# Reviewing a minibinder against a Nitrosopumilales DUF5615 protein

The surface to be covered is a largely hydrophobic face of a DUF5615 domain-containing protein from Nitrosopumilales. It runs from the target's C-terminal helix, across a short helix near its N-terminus, to the side of its β-strands. The binder has 73 residues and three helices, of which the first and third make most of the starting contacts.

Target sequence: MSDIEFLIDENILGLDRFLDGYEIKYRKIGDPDCPKRGSKDPEVAKFAQKNKLVVLTNDDKLTKQCDLLDVEYLFMDLRDFAKKVNEYSKSH

Starting binder sequence: NNVPILKLTEEDALEIVEEALAGGGEEQMDKSIERVAKRKGFSEEEKRHLRRILLEIMGEFIRKILRIARLNN

Computed backbone of the complex, before any changes:
């Protein structure tokens, strides 16, 4: 059983629907007891630090705040995602 | 090896993935695929290939999340 809990950033809230087939513990920006949508990056990173959450985000500025506060994160680089789609579409 | 090569731009792909992740998940992804496919003139086979590619790459990201979630295995 995992002790790890994730915090899904507001720009990728739809990730929850992709995760719901797995035993992954997460909260989302905008949930009760979480920062509201539109919250500033330092506030989000501080919340994650206090609650020992791993941040899931596509926002490079938020990752910089996480770095400053020693908050673990996984950066979903959507440009890299799109580039891989394009590359895969041409390689077969 | 008869899988079609898709005529996508990175911008087309970004549109689909951004919309799916903004909300609605796989259902929204399918709507976005339909819209882009219609705009690009994709056949049904090309749409299925695009969907397969998108889900494969989403799966790569999900596996990264799962690895973090299981750090104490």
């Amino acid at each position: 059983m995992s002790d790890i809990e994730f915090l899904i950033d507001e720009n990728i809230l739809g990730l929850d629907r992709f995760l719901d087939g797995y035993e992954i513990k997460y909260r989302k920006i905008g949930d009760p007891d979480c920062p509201k949508r539109g919250s500033k990056d330092p506030e989000v990173a501080k919340f994650a630090q206090k609650n020992k959450l791993v941040v899931l985000t596509n926002d490079d500025k938020l990752t910089k705040q996480c770095d400053l506060l020693d908050v673990e994160y996984l950066f979903m680089d959507l440009r890299d995602f799109a580039k891989k789609v394009n590359e895969y579409s041409k390689s077969h | 090896n008869n899988v079609p090569i898709l005529k996508l731009t990175e911008e087309d792909a970004l549109e689909i993935v951004e919309e799916a992740l903004a909300g609605g998940g796989e259902e929204q992804m399918d709507k976005s695929i339909e819209r882009v496919a219609k705009r690009k003139g994709f056949s049904e086979e090309e749409k299925r290939h695009l969907r397969r590619i998108l889900l494969e790459i989403m799966g790569e990201f999900i596996r990264k999340i799962l690895r973090i979630a299981r750090l104490n295995n």

All structures and binding effects described here are computed, and none has been measured. Each variant carries replacements in the binder and is compared with the parent, the best design up to that point.

## The binder's termini and first helix

N2R puts arginine near the binder's N-terminus, where the asparagine has no lasting contact with the target. The variant is predicted to engage the target about as strongly as the parent does. The arginine finds no partner either, and although binder H49 gains a hydrogen bond to the backbone of target H92, the starting design remains the parent.

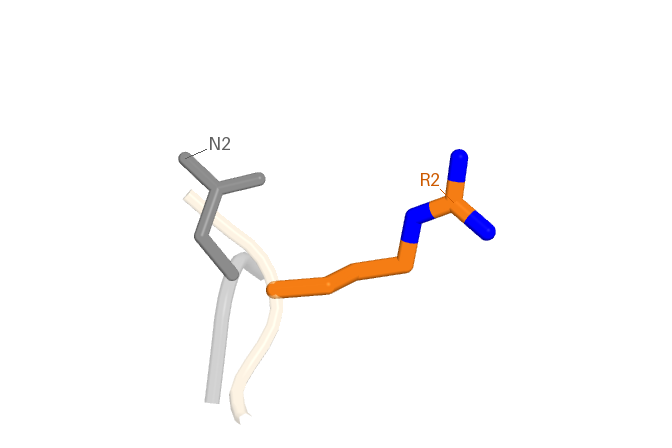
N2R, with no target residue near enough to draw; close-ups show the old side chain in gray, the new one in orange and target residues in blue. Each close-up shows one of several predicted models, with close polar atoms joined by dashes; a bond that most other predictions lack is treated as absent in the text.

P4L, V17I and L71K come together. In the parent, P4 grazes target S89, V17 rests against target F81, and L71 has no stable partner. The short version: likely better binding, and all three are carried forward. L4 brushes target S89 and H92, I17 stays against F81, and K71 forms a salt bridge with target E72. Binder L21 also reaches target L78. The new charge pair or fuller hydrophobic packing could be responsible, but this variant cannot separate them.

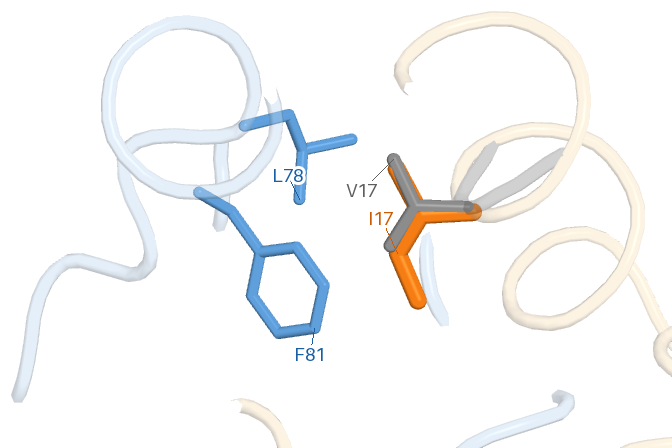
V17I beside target L78 and F81.

L8R replaces a loop leucine that lightly touches target V85, N86, S89 and K90. It is expected to weaken binding and is dropped. The arginine holds no steady contact, and binder L14 loses target A82. A long, positive side chain may be a poor fit so near target K90 and the nonpolar V85.

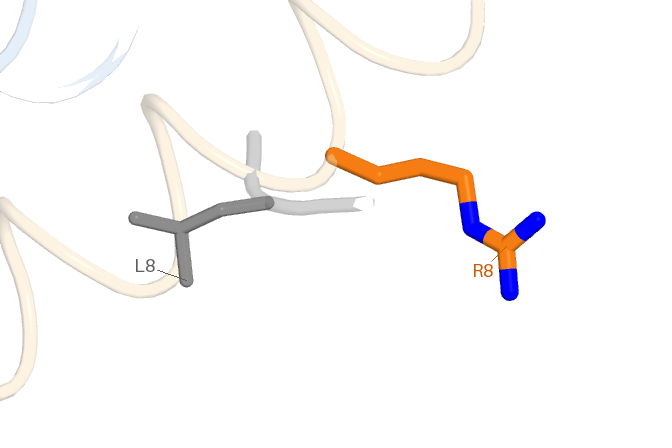
L8R, with the old binder laid onto the new pose and no target residue close enough to draw.

## The target's helical face and the loops beside it

M29P changes a methionine in the binder's second helix that lies against target F18. In the model, this variant engages the target less strongly than the parent, which stays. The proline meets target R17 instead, binder A20 and E26 also lose F18, and binder L21 loses target L78. Proline lacks both methionine's reach and the backbone NH that a helix uses for hydrogen bonding, so it probably disturbs the whole cluster around the aromatic ring.

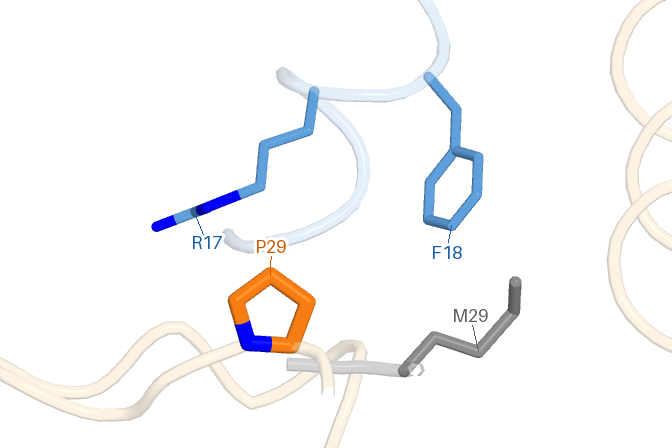
M29P with target R17 and F18.

The next variant combines E10R, I17V and E56L. The parent's E10 lies against target K83 and N86, I17 against target F81, and E56 against target Y88. The forecast is worse binding, so none is kept. Each new side chain retains those neighbours, and binder L8 gains a backbone hydrogen bond to N86. However, target R79 loses its salt bridge with binder E11 and its packing with binder L14. Putting arginine on a helix facing R79 and K83 plausibly causes repulsion, though E10R is not tested alone.

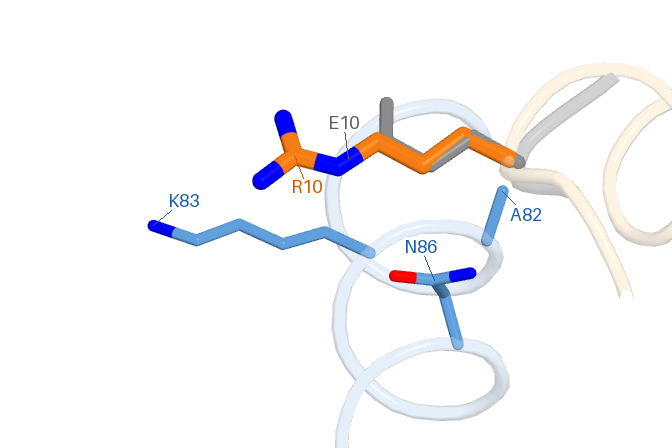
E10R near target A82, K83 and N86.

F42L shrinks a loop residue that makes no persistent contact with the target. It is expected to improve binding and joins the parent. The leucine is also out of contact, but the binder's N-terminal loop shifts. Binder I5 gives up its packing against target K90 and takes over from binder L6 in backbone hydrogen bonding and packing with target S89, while binder L4 settles against K90. The benefit is presumably indirect, perhaps through how the binder's own core positions that loop.

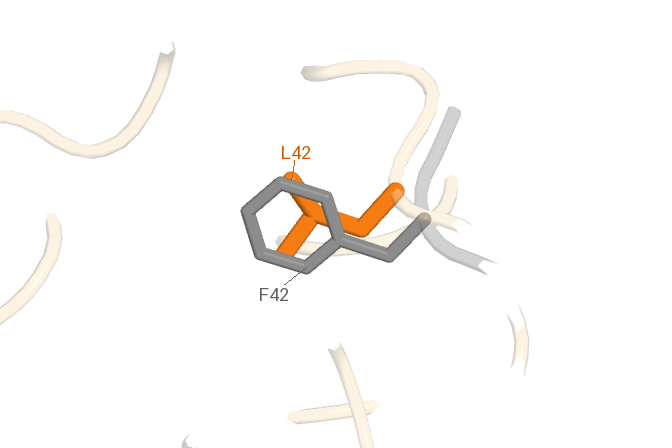
F42L, with no target residue close enough to draw.

L21F enlarges a leucine that nestles among target I12, L15, F18, M76 and L78 and makes backbone hydrogen bonds with target L13 and G14. This variant is predicted to hold the target less strongly than the parent, so leucine stays. The phenylalanine keeps the hydrogen bonds and reaches target F81 but loses L15. Binder I17 gains L78, while binder M58 loses M76. The pocket seems sized for leucine, with a rigid ring rearranging the packing instead of filling spare room.

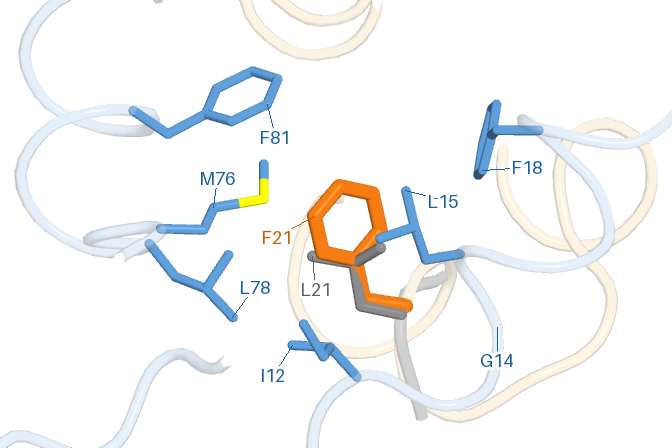
L21F among target I12, G14, L15, F18, M76, L78 and F81.

L6E places an acid where the parent's leucine only skims target K90. The prediction is better binding, and the glutamate is carried forward. It too only skims K90, with no salt bridge, so the contacts do not explain the gain. Trading a leucine with little to do at the interface for a polar residue may simply suit this loop.

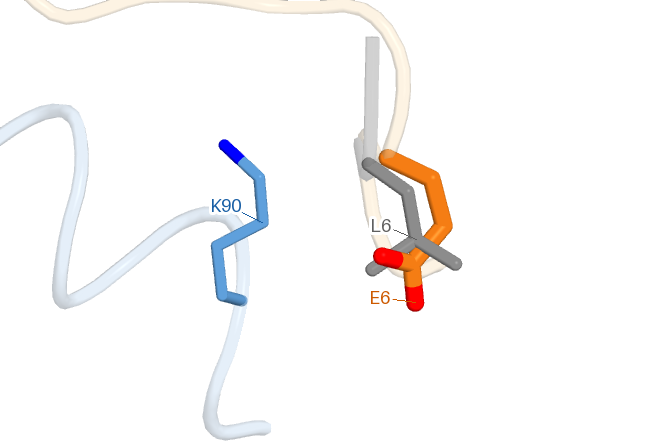
L6E beside target K90.

## Around the target's C-terminus

N2K, L4K and R52K arrive together. N2 brushes target H92, L4 lies along target K90, S91 and H92, and R52 has no regular partner. The set is expected to leave binding about as it is, and the parent stands. K2 sits more firmly against H92, K4 makes only glancing contacts with target S89 through H92, and K52 stays free. Binder I68 also picks up target I4. Small gains and losses may cancel, or these peripheral contacts may carry little weight.

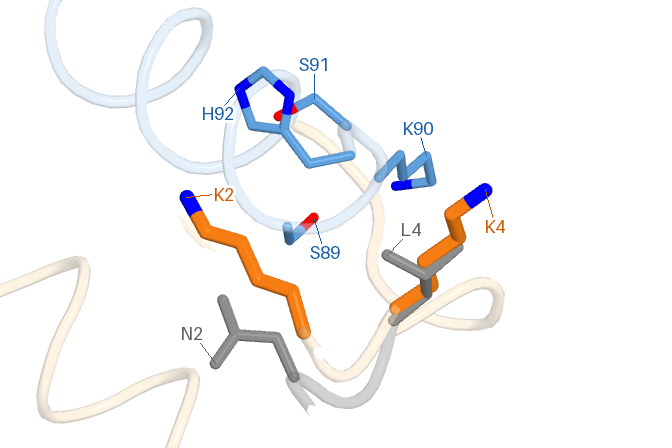
L4K and N2K near target S89, K90, S91 and H92.

E56D shortens a third-helix glutamate that just grazes target Y88. The modelled variant engages the target about as strongly as the parent and is not adopted. The aspartate no longer holds any contact, which suggests that the light touch on Y88 contributes little.

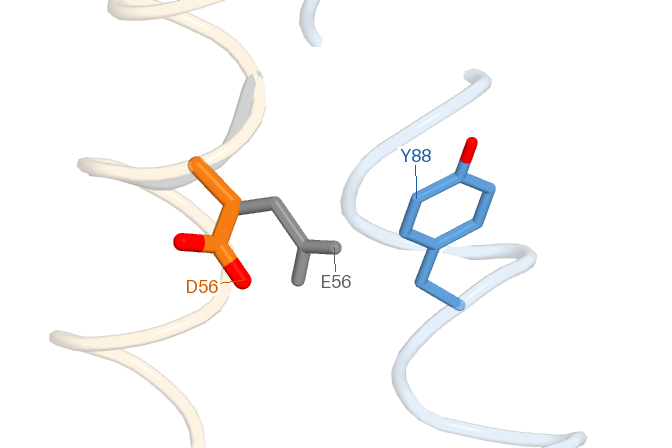
E56D near target Y88.

N2H, L4P and H49R change the residue brushing target H92, the leucine along target K90 to H92, and a histidine with no consistent contact. In short, likely no change, and the parent is retained. H2 skims target S91 and H92, and P4 keeps K90 and H92. R49 lies against target S89 and hydrogen bonds to the backbone of target Y88, S89 and S91. Arginine suits the free carbonyls at a helix end, but exposed hydrogen bonds compete with water, which may be why the set brings no net gain.

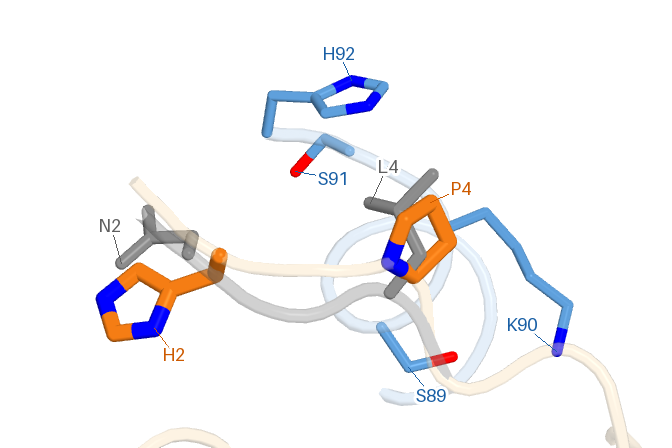
L4P and N2H with target S89, K90, S91 and H92.

L4M, M29S and L66K alter three separate patches: L4 meets target K90 to H92, M29 meets target F18, and L66 meets target Y22 and I24. Together they are expected to weaken binding and are set aside. M4 keeps only K90, S29 loses F18, and K66 brings a charge against Y22 and I24. Position 4 has tolerated other residues, so suspicion falls more on the other two sites. The loss of F18 echoes M29P, but no single replacement can be blamed.

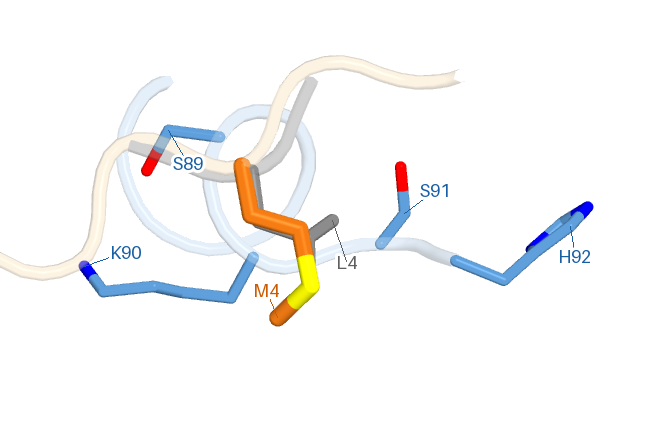
L4M near target S89, K90, S91 and H92.

## The target's strands and C-terminal helix

I17V, now alone, trims an isoleucine that touches target F81 and A82. The variant is predicted to bind about as strongly as the parent, which keeps isoleucine. Valine loses A82 but holds F81, apparently enough at this site. By inference, position 17 is unlikely to explain either the earlier gain with P4L and L71K or the loss with E10R and E56L.

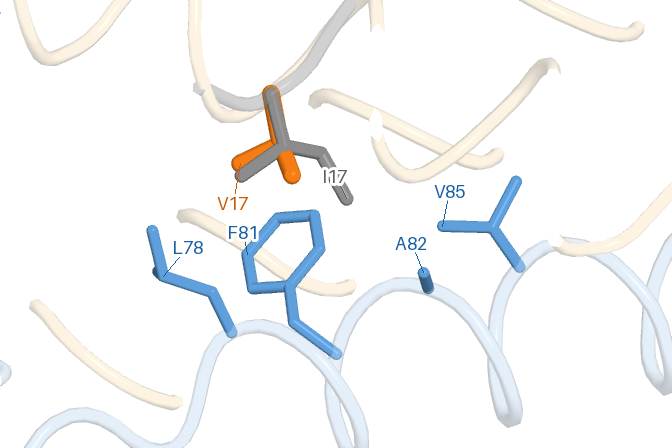
I17V with target L78, F81, A82 and V85.

K64R exchanges a lysine that lies against target L74 for another long, basic residue. The likely result is no change in binding, so lysine stays. Arginine also rests on L74, probably using its aliphatic stem in the same way. The salt bridge between binder E60 and target K84 disappears without evident cost.

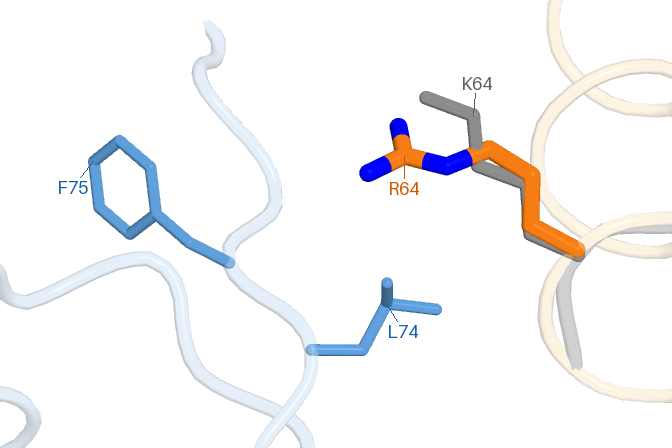
K64R beside target L74 and F75.

L8T, E56I and E60I are made together. L8 has a backbone hydrogen bond to target K90, E56 grazes target Y88, and E60 pairs with target K84. They are expected to leave binding about level, and none is adopted. T8 keeps the hydrogen bond, I56 still only grazes Y88, and I60 has no partner. The K84 salt bridge again looks dispensable, and position 8 appears to accept a small polar residue more readily than arginine.

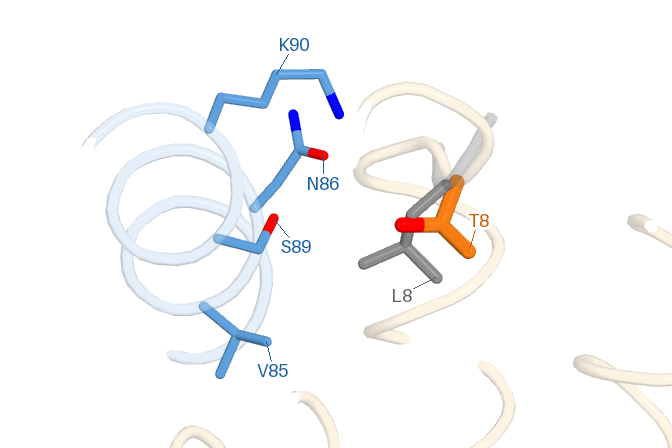
L8T near target V85, N86, S89 and K90.

N2K, E6K and I33V replace residues that, respectively, brush target H92, brush target K90 and have no stable target contact. Computed binding is about as strong as for the parent, which is kept. K2 rests against H92, K6 still brushes K90, and V33 remains out of contact. Since reversing the charge at position 6 is tolerated in this company, attraction to K90 is a doubtful explanation for the benefit of L6E.

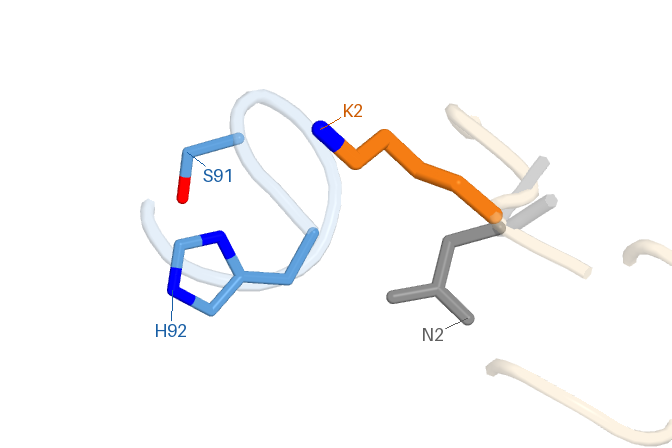
N2K with target S91 and H92.

I53V removes a methyl group from an isoleucine seated against target V85, Y88 and S89. The predicted result is worse binding, so isoleucine stays. Valine keeps V85 and Y88 but loses S89, and binder E10 and I17 both lose target A82. At the far end of the third helix, binder I68 and K71 gain target I4. The shorter side chain may let the binder rock slightly away from the target's C-terminal helix.

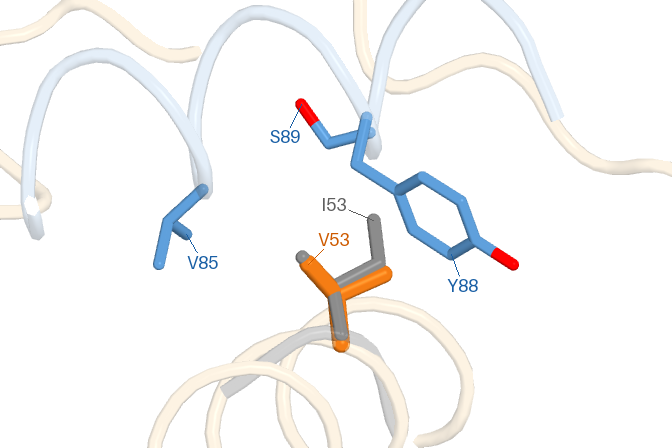
I53V against target V85, Y88 and S89.

## What this surface asks of a binder

The best design carries P4L, L6E, V17I, F42L and L71K. It is predicted to bind far better than the starting design, with a confidently modelled interface.

Final binder sequence: NNVLIEKLTEEDALEIIEEALAGGGEEQMDKSIERVAKRKGLSEEEKRHLRRILLEIMGEFIRKILRIARKNN

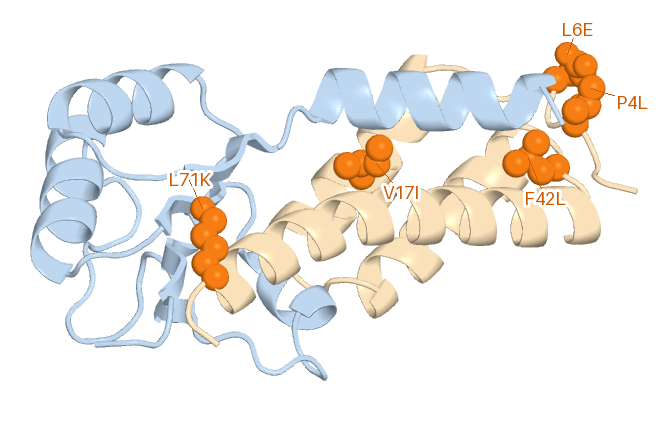
The final complex, with the target in pale blue, the binder in pale orange and side chains that differ from the start as orange spheres.

The predictions favor a closely fitted hydrophobic core. Binder position 21 prefers leucine to phenylalanine in the pocket formed by target I12, L15, F18, M76 and L78. Position 53 prefers isoleucine to valine against target V85, Y88 and S89. Methionine at 29 helps cover target F18, while either valine or isoleucine at 17 serves against target F81. Binder A13, L14, L54, I57 and M58 line the target's C-terminal helix, and binder F61, I62, I65, I68 and A69 extend the nonpolar cover toward target F6, Y22 and the strands, although none of these is varied here.

At the margins, the models favor leucine over phenylalanine at binder position 42, a polar residue at 6, and a loop backbone that can hydrogen bond to target S89 and K90. Lysine at 71, opposite target E72, is worth keeping, though its contribution is not isolated. Positions 2, 4, 56 and 60 look permissive, and extra contacts with the target's tail bring no clear reward.

The predictions argue against arginine at binder position 8, proline at 29, added bulk at 21 and a shorter side chain at 53. On weaker evidence, from combined replacements, they also discourage serine at 29, lysine at 66 against target Y22 and I24, and a positive charge at 10 facing target K83.